The surface that this binder covers on the DUF3617 domain-containing protein of Phenylobacterium deserti is formed by two helical stretches, the loops beside them and part of a sheet. The binder, a 65-residue miniprotein, lays its strands across the helices and extends a long loop toward the sheet.

Target sequence: MVVALAGCDLGRPSALSAQIAARQEVLDPPQLWRAEQLASGGIAVAAVHVCAAEVHRAAFLRPGVEVNGRPCATFGPAVDTPRLHQTRCQADGRDFQVRIDSSGDPATAFTTTLAIRPLDALSPPTVVTRRYTIIGPCPKGWPVGRQARTALPELG

Starting binder: MKFTLLEKLEKENFNVYKAIRESDGKEVHLVVMKHPKNDLGFKPRYAVRVFDGDDIKDYALEKPF

Structure prediction before any mutation:
Amino acid sequence: MVVALAGCDLGRPSALSAQIAARQEVLDPPQLWRAEQLASGGIAVAAVHVCAAEVHRAAFLRPGVEVNGRPCATFGPAVDTPRLHQTRCQADGRDFQVRIDSSGDPATAFTTTLAIRPLDALSPPTVVTRRYTIIGPCPKGWPVGRQARTALPELG
Amino acid sequence: MKFTLLEKLEKENFNVYKAIRESDGKEVHLVVMKHPKNDLGFKPRYAVRVFDGDDIKDYALEKPF
């Protein structure tokens, strides 16, 4: 009988864990995303196709921030709403404000703007704008996470 | 953000964990994708979905536990 049942069944998941796994596979099948880096005029200057599940949108919305190739470690309180994340980070002894704005439909097509502003100088912010779009199912044989560079649209 | 893992269920593209969230001691479930994402030069991060009862939140973490 039972008392330590949950602790004694190390190889068997709880019913809730199995339910969550089944839901994740049905409700969040991986899809192919086109991720574009945009210049200030909205023109794509780089693009990749990436096979990703819905939960990977968190990584698109909150990329790892680097300054001069160094990770920028988050500190202090954050503003965190569906369309805005704002916090501070420190890289190499310098403090920065990090602001990420998003627009569009986070389920299918959205744009993020990441602005990194030094707090110890009047330097302009570094801004990275990206556009993410679901474009279909993942290619056959692509595991979740696989990506490849893709051609940019051409004029004329 | 830190978790103490209690149970693991493996799937092809993700794992499900029952865990204790160390910040408040609550028992939660995690979906941790096996393939951290790196796009256009950013550092790869794990995509983690946290189930706290009916409250579901998705995170990008470098080290989920």

At the outset, binder residues L9, F14, V16 and H29 lie along the target helix bearing S17, I20 and A21. Binder M33 and A47 meet the second helix at V55 and H56, and the binder's long loop carries L40 and F42 to target R130. All structures and binding effects described here are computed, and none has been tested by experiment. Each mutant is made from, and compared with, the best design so far, called the working design.

The binder bearing V48N is predicted to engage the target far less tightly than the starting design does. Binder V48 only grazes target V55, yet with asparagine there the model finds no reliable placement for the binder. So slight a contact cannot explain the loss; the valine may instead support the binder's own sheet.

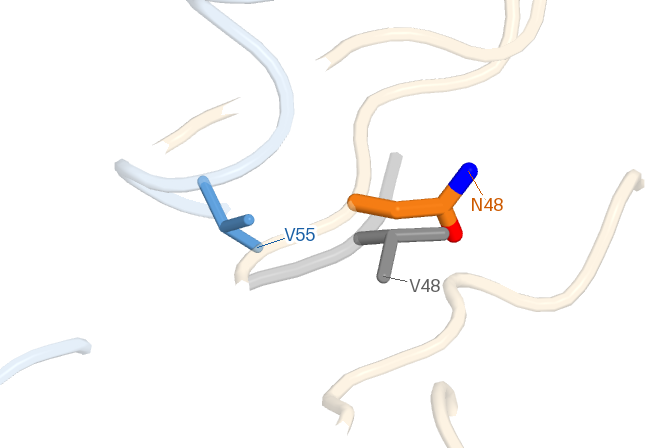
V48N near target V55, with the mutant laid onto the earlier pose, the old side chain in gray, the new one in orange and target residues in blue. The close-ups each come from a single predicted structure, whose polar contacts are dashed; some don't hold up in repeat predictions, and the text doesn't count them.

From what the model says, F14M/K37F likely diminishes binding greatly. M14 retains the phenylalanine's contacts with target A21, Q24 and E25. F37 reaches target A35 and Y132, whereas the lysine only brushed G145 and Q147. Nothing in these contacts accounts for the decline, and neither edit can be singled out.

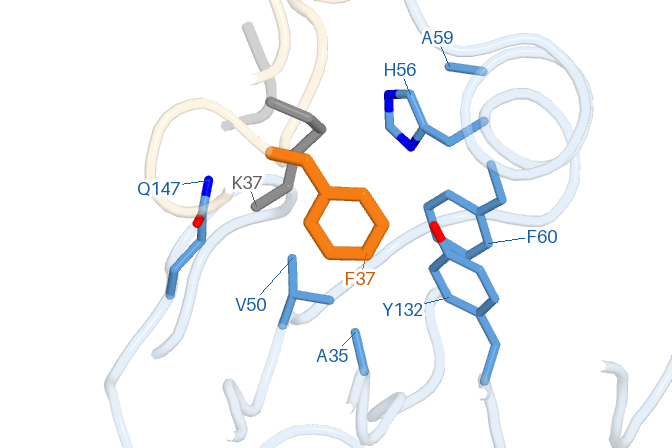
K37F with nearby target residues, including A35, Y132 and Q147.

Owing to R49Q, the modeled complex weakens sharply. Binder R49 forms salt bridges with target D28 and E54, hydrogen-bonds to Q24 and rests against V55. The mutant has no dependable pose, probably because glutamine, shorter and uncharged, cannot bridge the acidic side chains.

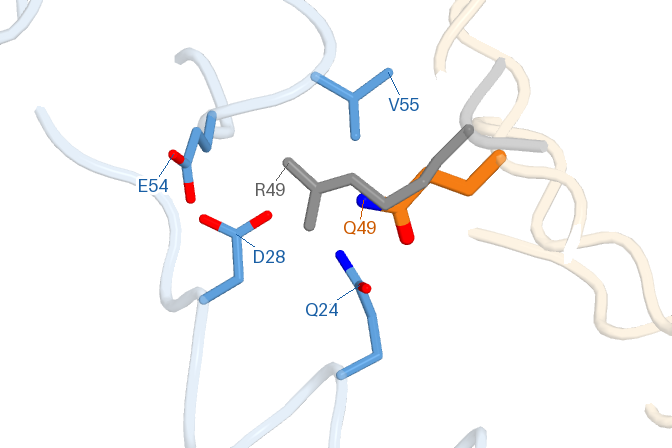
R49Q with target Q24, D28, E54 and V55.

The binder bearing K11I/R45N is expected to hold the target much less tightly than the working design does. I11 still touches target A21 but cannot make the lysine's salt bridge to E25. N45 gives up the arginine's hydrogen bond to the backbone of target R62 and its contacts with P63 and G64. The binder also shifts, loosening its contact with both helices. Either edit could be responsible.

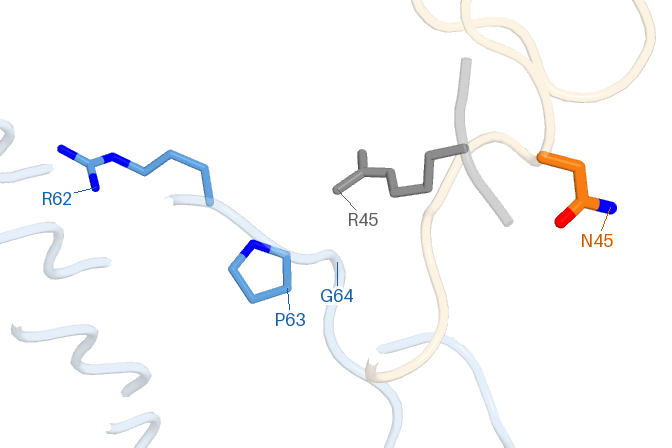
R45N with target R62, P63 and G64.

The model suggests that V16P severely diminishes binding. Binder V16 nestles among target S17, I20 and A21, and the proline mutant cannot be placed with confidence. Proline lacks a backbone NH and fits poorly within a strand, so it may distort both the sheet and this close contact.

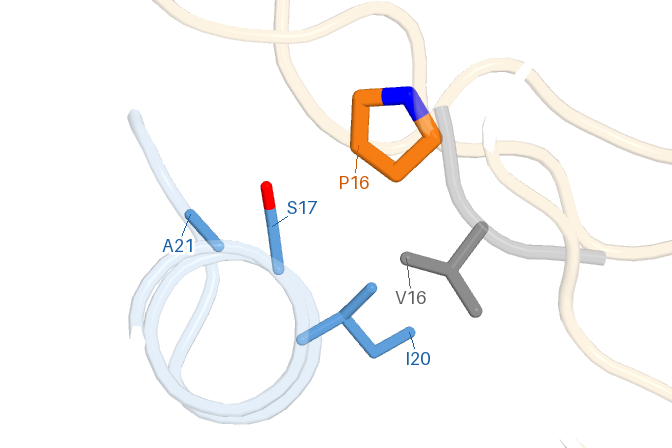
V16P with target S17, I20 and A21.

With L9Y, the predicted complex strengthens. The tyrosine keeps the leucine's contacts with target P13, S17 and A18 and extends to A21. A broad ring may cover these small side chains well, although the added contact need not be the cause of the gain. L9Y enters the working design.

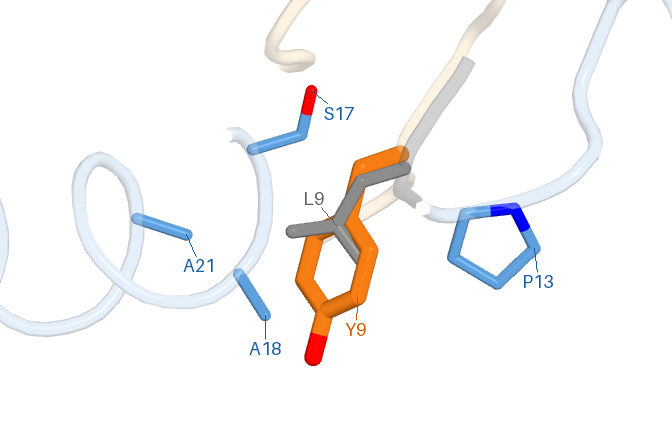
L9Y with target P13, S17, A18 and A21.

The binder bearing F14V/R45M is computed to engage the target far less tightly than the working design does. V14 touches target A21 but falls short of Q24 and E25. M45 still lies against target P63 and G64 but has no group to donate the hydrogen bond to R62. Small gains along the binder's long loop evidently do not compensate, and the cost cannot be divided between the edits.

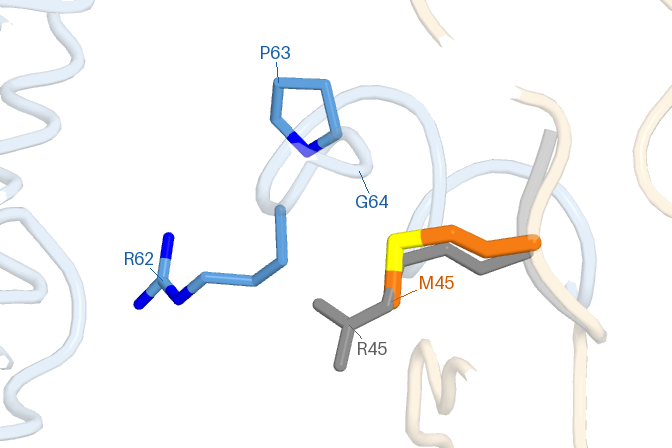
R45M with target R62, P63 and G64.

According to the model, K43G/F51L likely has little effect on binding. In the working design, binder K43 shares a backbone hydrogen bond with target G64 and contacts E66, while glycine merely skims G64. L51 keeps the contact with target I20 but loses R23. New hydrogen bonds from binder E62 to target T74 may offset these losses. The edits are not kept.

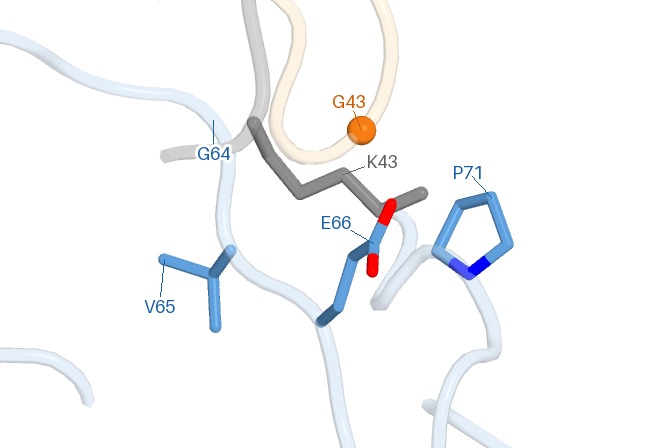
K43G with target G64, V65, E66 and P71, the earlier binder laid onto the new pose.

Owing to N38F/K43N, the complex strengthens in the model. Position 38 trades a backbone hydrogen bond to target Q147 for contact with V50 and F60, a nonpolar surface well suited to a phenyl ring. N43 stays against target G64, without the lysine's backbone bond or its contact with E66. Binder R45 and E62 also gain hydrogen bonds to target T74. Burial of the ring is a plausible explanation, but neither edit is tested alone. Both join the working design.

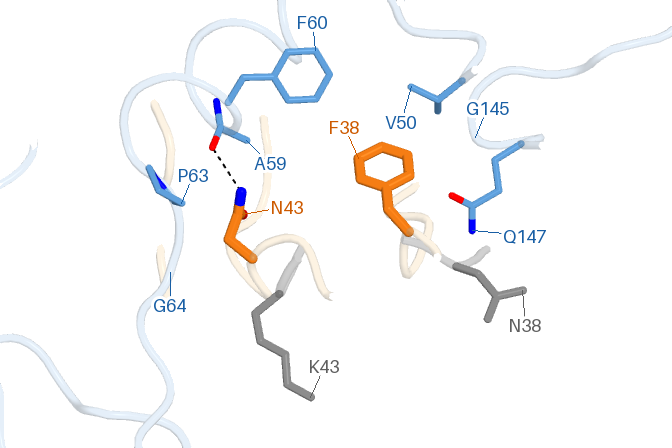
N38F and K43N with target residues including V50, F60, G64 and Q147.

The binder bearing F38A/A47D is predicted to grip the target much less tightly than the working design does, and it yields no trustworthy pose. Alanine removes the ring that covered target V50 and F60. Aspartate puts a charge where binder A47 fits closely against target V55 and H56, and burying an unpaired charge is usually costly. Either change might suffice.

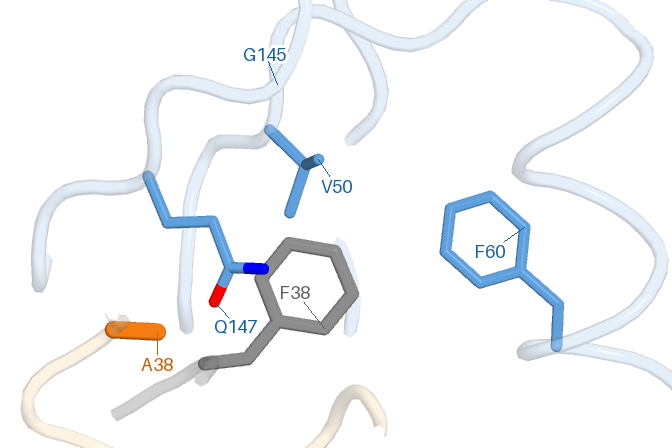
F38A with target V50, F60, G145 and Q147.

From what the model says, P36F likely enhances binding. The proline makes no lasting contact, whereas F36 settles among target V50, H56, F60 and G145. Binder F38 now reaches target A35, V48 and Y132. The two rings appear to cover adjoining, largely nonpolar patches, so the benefit may lie in both the new side chain and the repositioning of its neighbor. P36F is carried forward.

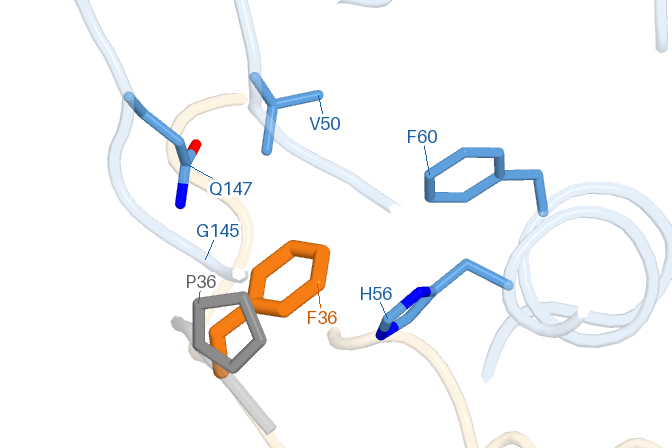
P36F with target V50, H56, F60, G145 and Q147.

With R49L, the computed complex weakens drastically, and no pose is well supported. Leucine could in principle lie against target V55, but it offers nothing to Q24, D28 or E54. Taken with the glutamine mutant, this suggests that the site needs arginine's reach and positive charge.

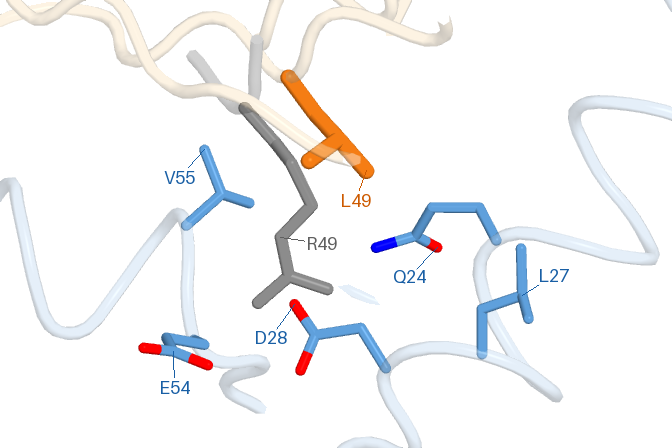
R49L with target Q24, L27, D28, E54 and V55.

The binder bearing Y9N is expected to engage the target about as tightly as the working design does. Asparagine only brushes target S17, A18 and A21 and leaves P13, and the salt bridge from binder K11 to target E25 also disappears. These losses do not explain the unchanged result, which is notable given the earlier gain from tyrosine. Perhaps position 9 matters less once the long loop carries its new rings. Y9 remains.

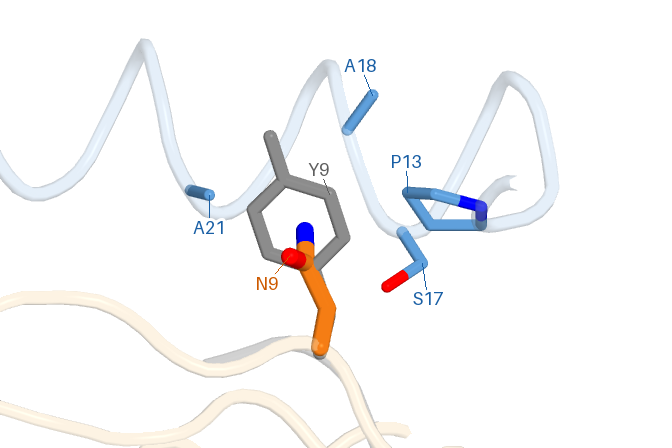
Y9N with target P13, S17, A18 and A21.

The model indicates that E12D likely leaves binding much the same. Binder E12 makes only glancing contact with target P143, and the shorter aspartate keeps the charge while making no consistent contact. Little appears to be at stake, and the edit is not adopted.

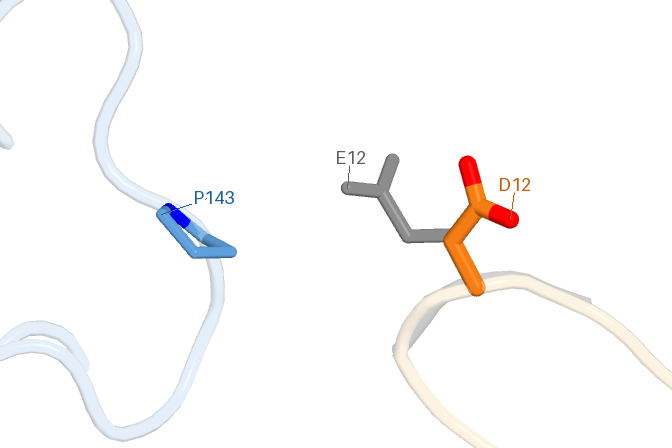
E12D beside target P143.

Owing to F36S/A47W, the predicted complex weakens greatly. Serine withdraws from target V50, H56 and F60, just grazing G145. The bulky W47 meets target E54 and V55 in place of V55 and H56. Binder M33 loses target A53 and H56, and binder R49 loses its salt bridge to target D28, though some contacts form elsewhere. The tryptophan may wedge the surfaces apart, but its effect cannot be separated from the loss of F36.

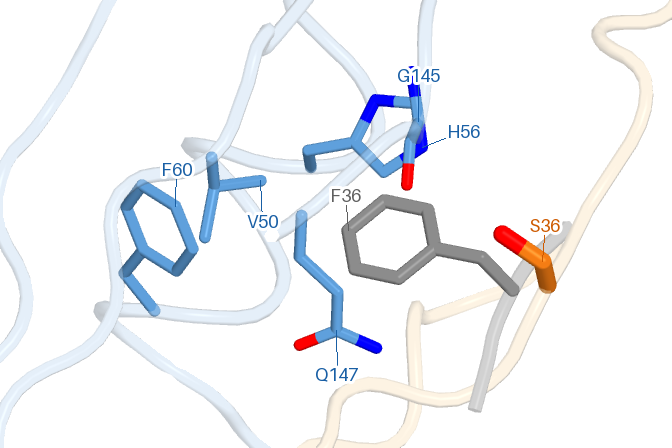
F36S with target V50, H56, F60, G145 and Q147.

The binder bearing V48W/R49H is modeled as binding far less tightly than the working design. H49 keeps the hydrogen bond to target Q24 but neither salt bridge, as expected of a shorter, mostly neutral side chain. W48 finds no stable target contact, and binder H29 and M33 lose part of their footing on the helices. Both positions have proved sensitive alone, so both edits may contribute.

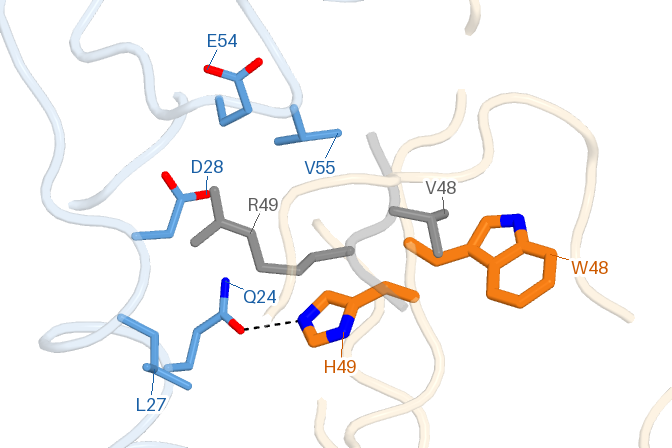
V48W and R49H with target Q24, L27, D28, E54 and V55.

By the model's estimate, E12Q likely has no appreciable effect on binding. Glutamine skims target P143 just as glutamate does. Removing the charge thus seems to matter as little as shortening the side chain, and E12 is retained.

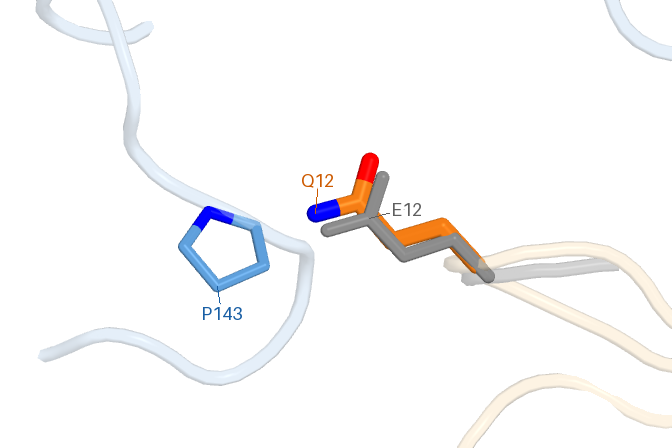
E12Q beside target P143.

With V16R, the modeled complex weakens severely, and the binder finds no convincing placement. A long, charged side chain probably cannot fit where valine lies against target S17, I20 and A21. Together with the proline mutant, this points to a need for a compact residue that suits a strand.

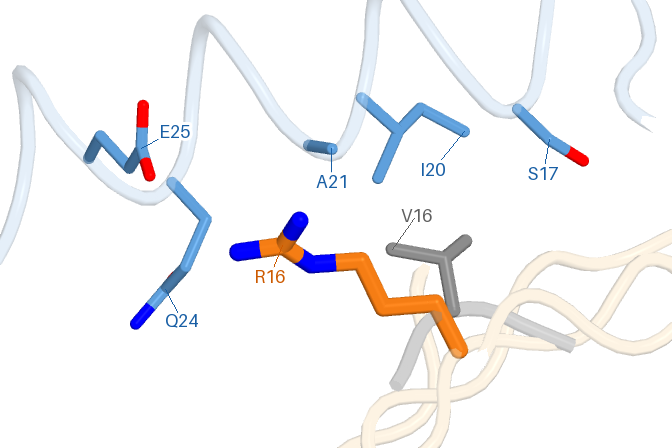
V16R with target S17, I20, A21, Q24 and E25, the mutant laid onto the earlier pose.

The best design overall carries L9Y/P36F/N38F/K43N. It is predicted to bind far better than the starting design, through a confidently modeled interface.

Final binder: MKFTLLEKYEKENFNVYKAIRESDGKEVHLVVMKHFKFDLGFNPRYAVRVFDGDDIKDYALEKPF

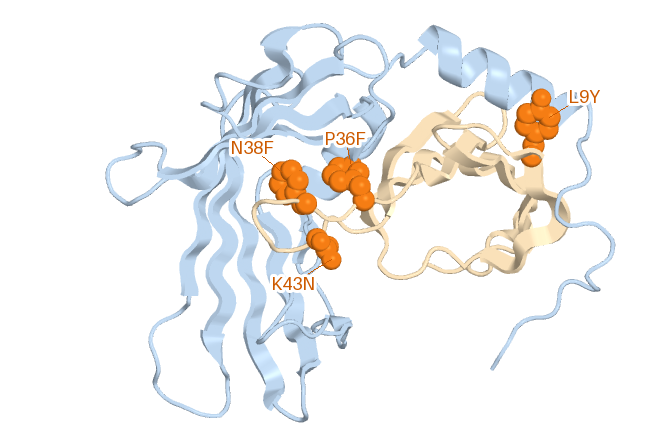
The final complex, with the target in pale blue, the binder in pale orange and the side chains that differ from the start as orange spheres.

For this target, the predictions favor arginine at binder position 49, paired with target D28 and E54, and a compact valine at 16, against target S17, I20 and A21. They favor phenylalanine at binder position 36, among target V50, H56 and F60. On evidence from paired edits only, they also favor phenylalanine at 38, toward target V48 and Y132, a small alanine at 47, against target V55 and H56, and retaining binder F14 and R45. Binder L40 and F42 make broad contact around target R130 but are never varied.

The margins appear more forgiving. Tyrosine helps at binder position 9 but seems dispensable later, position 12 accepts aspartate or glutamine, and 43 and 51 tolerate the smaller residues tried. The predictions argue against proline or arginine at binder position 16, neutral replacements at 49 and, less certainly, charge or bulk at 47. They also argue for keeping binder V48, which seems to matter even though it scarcely meets the target.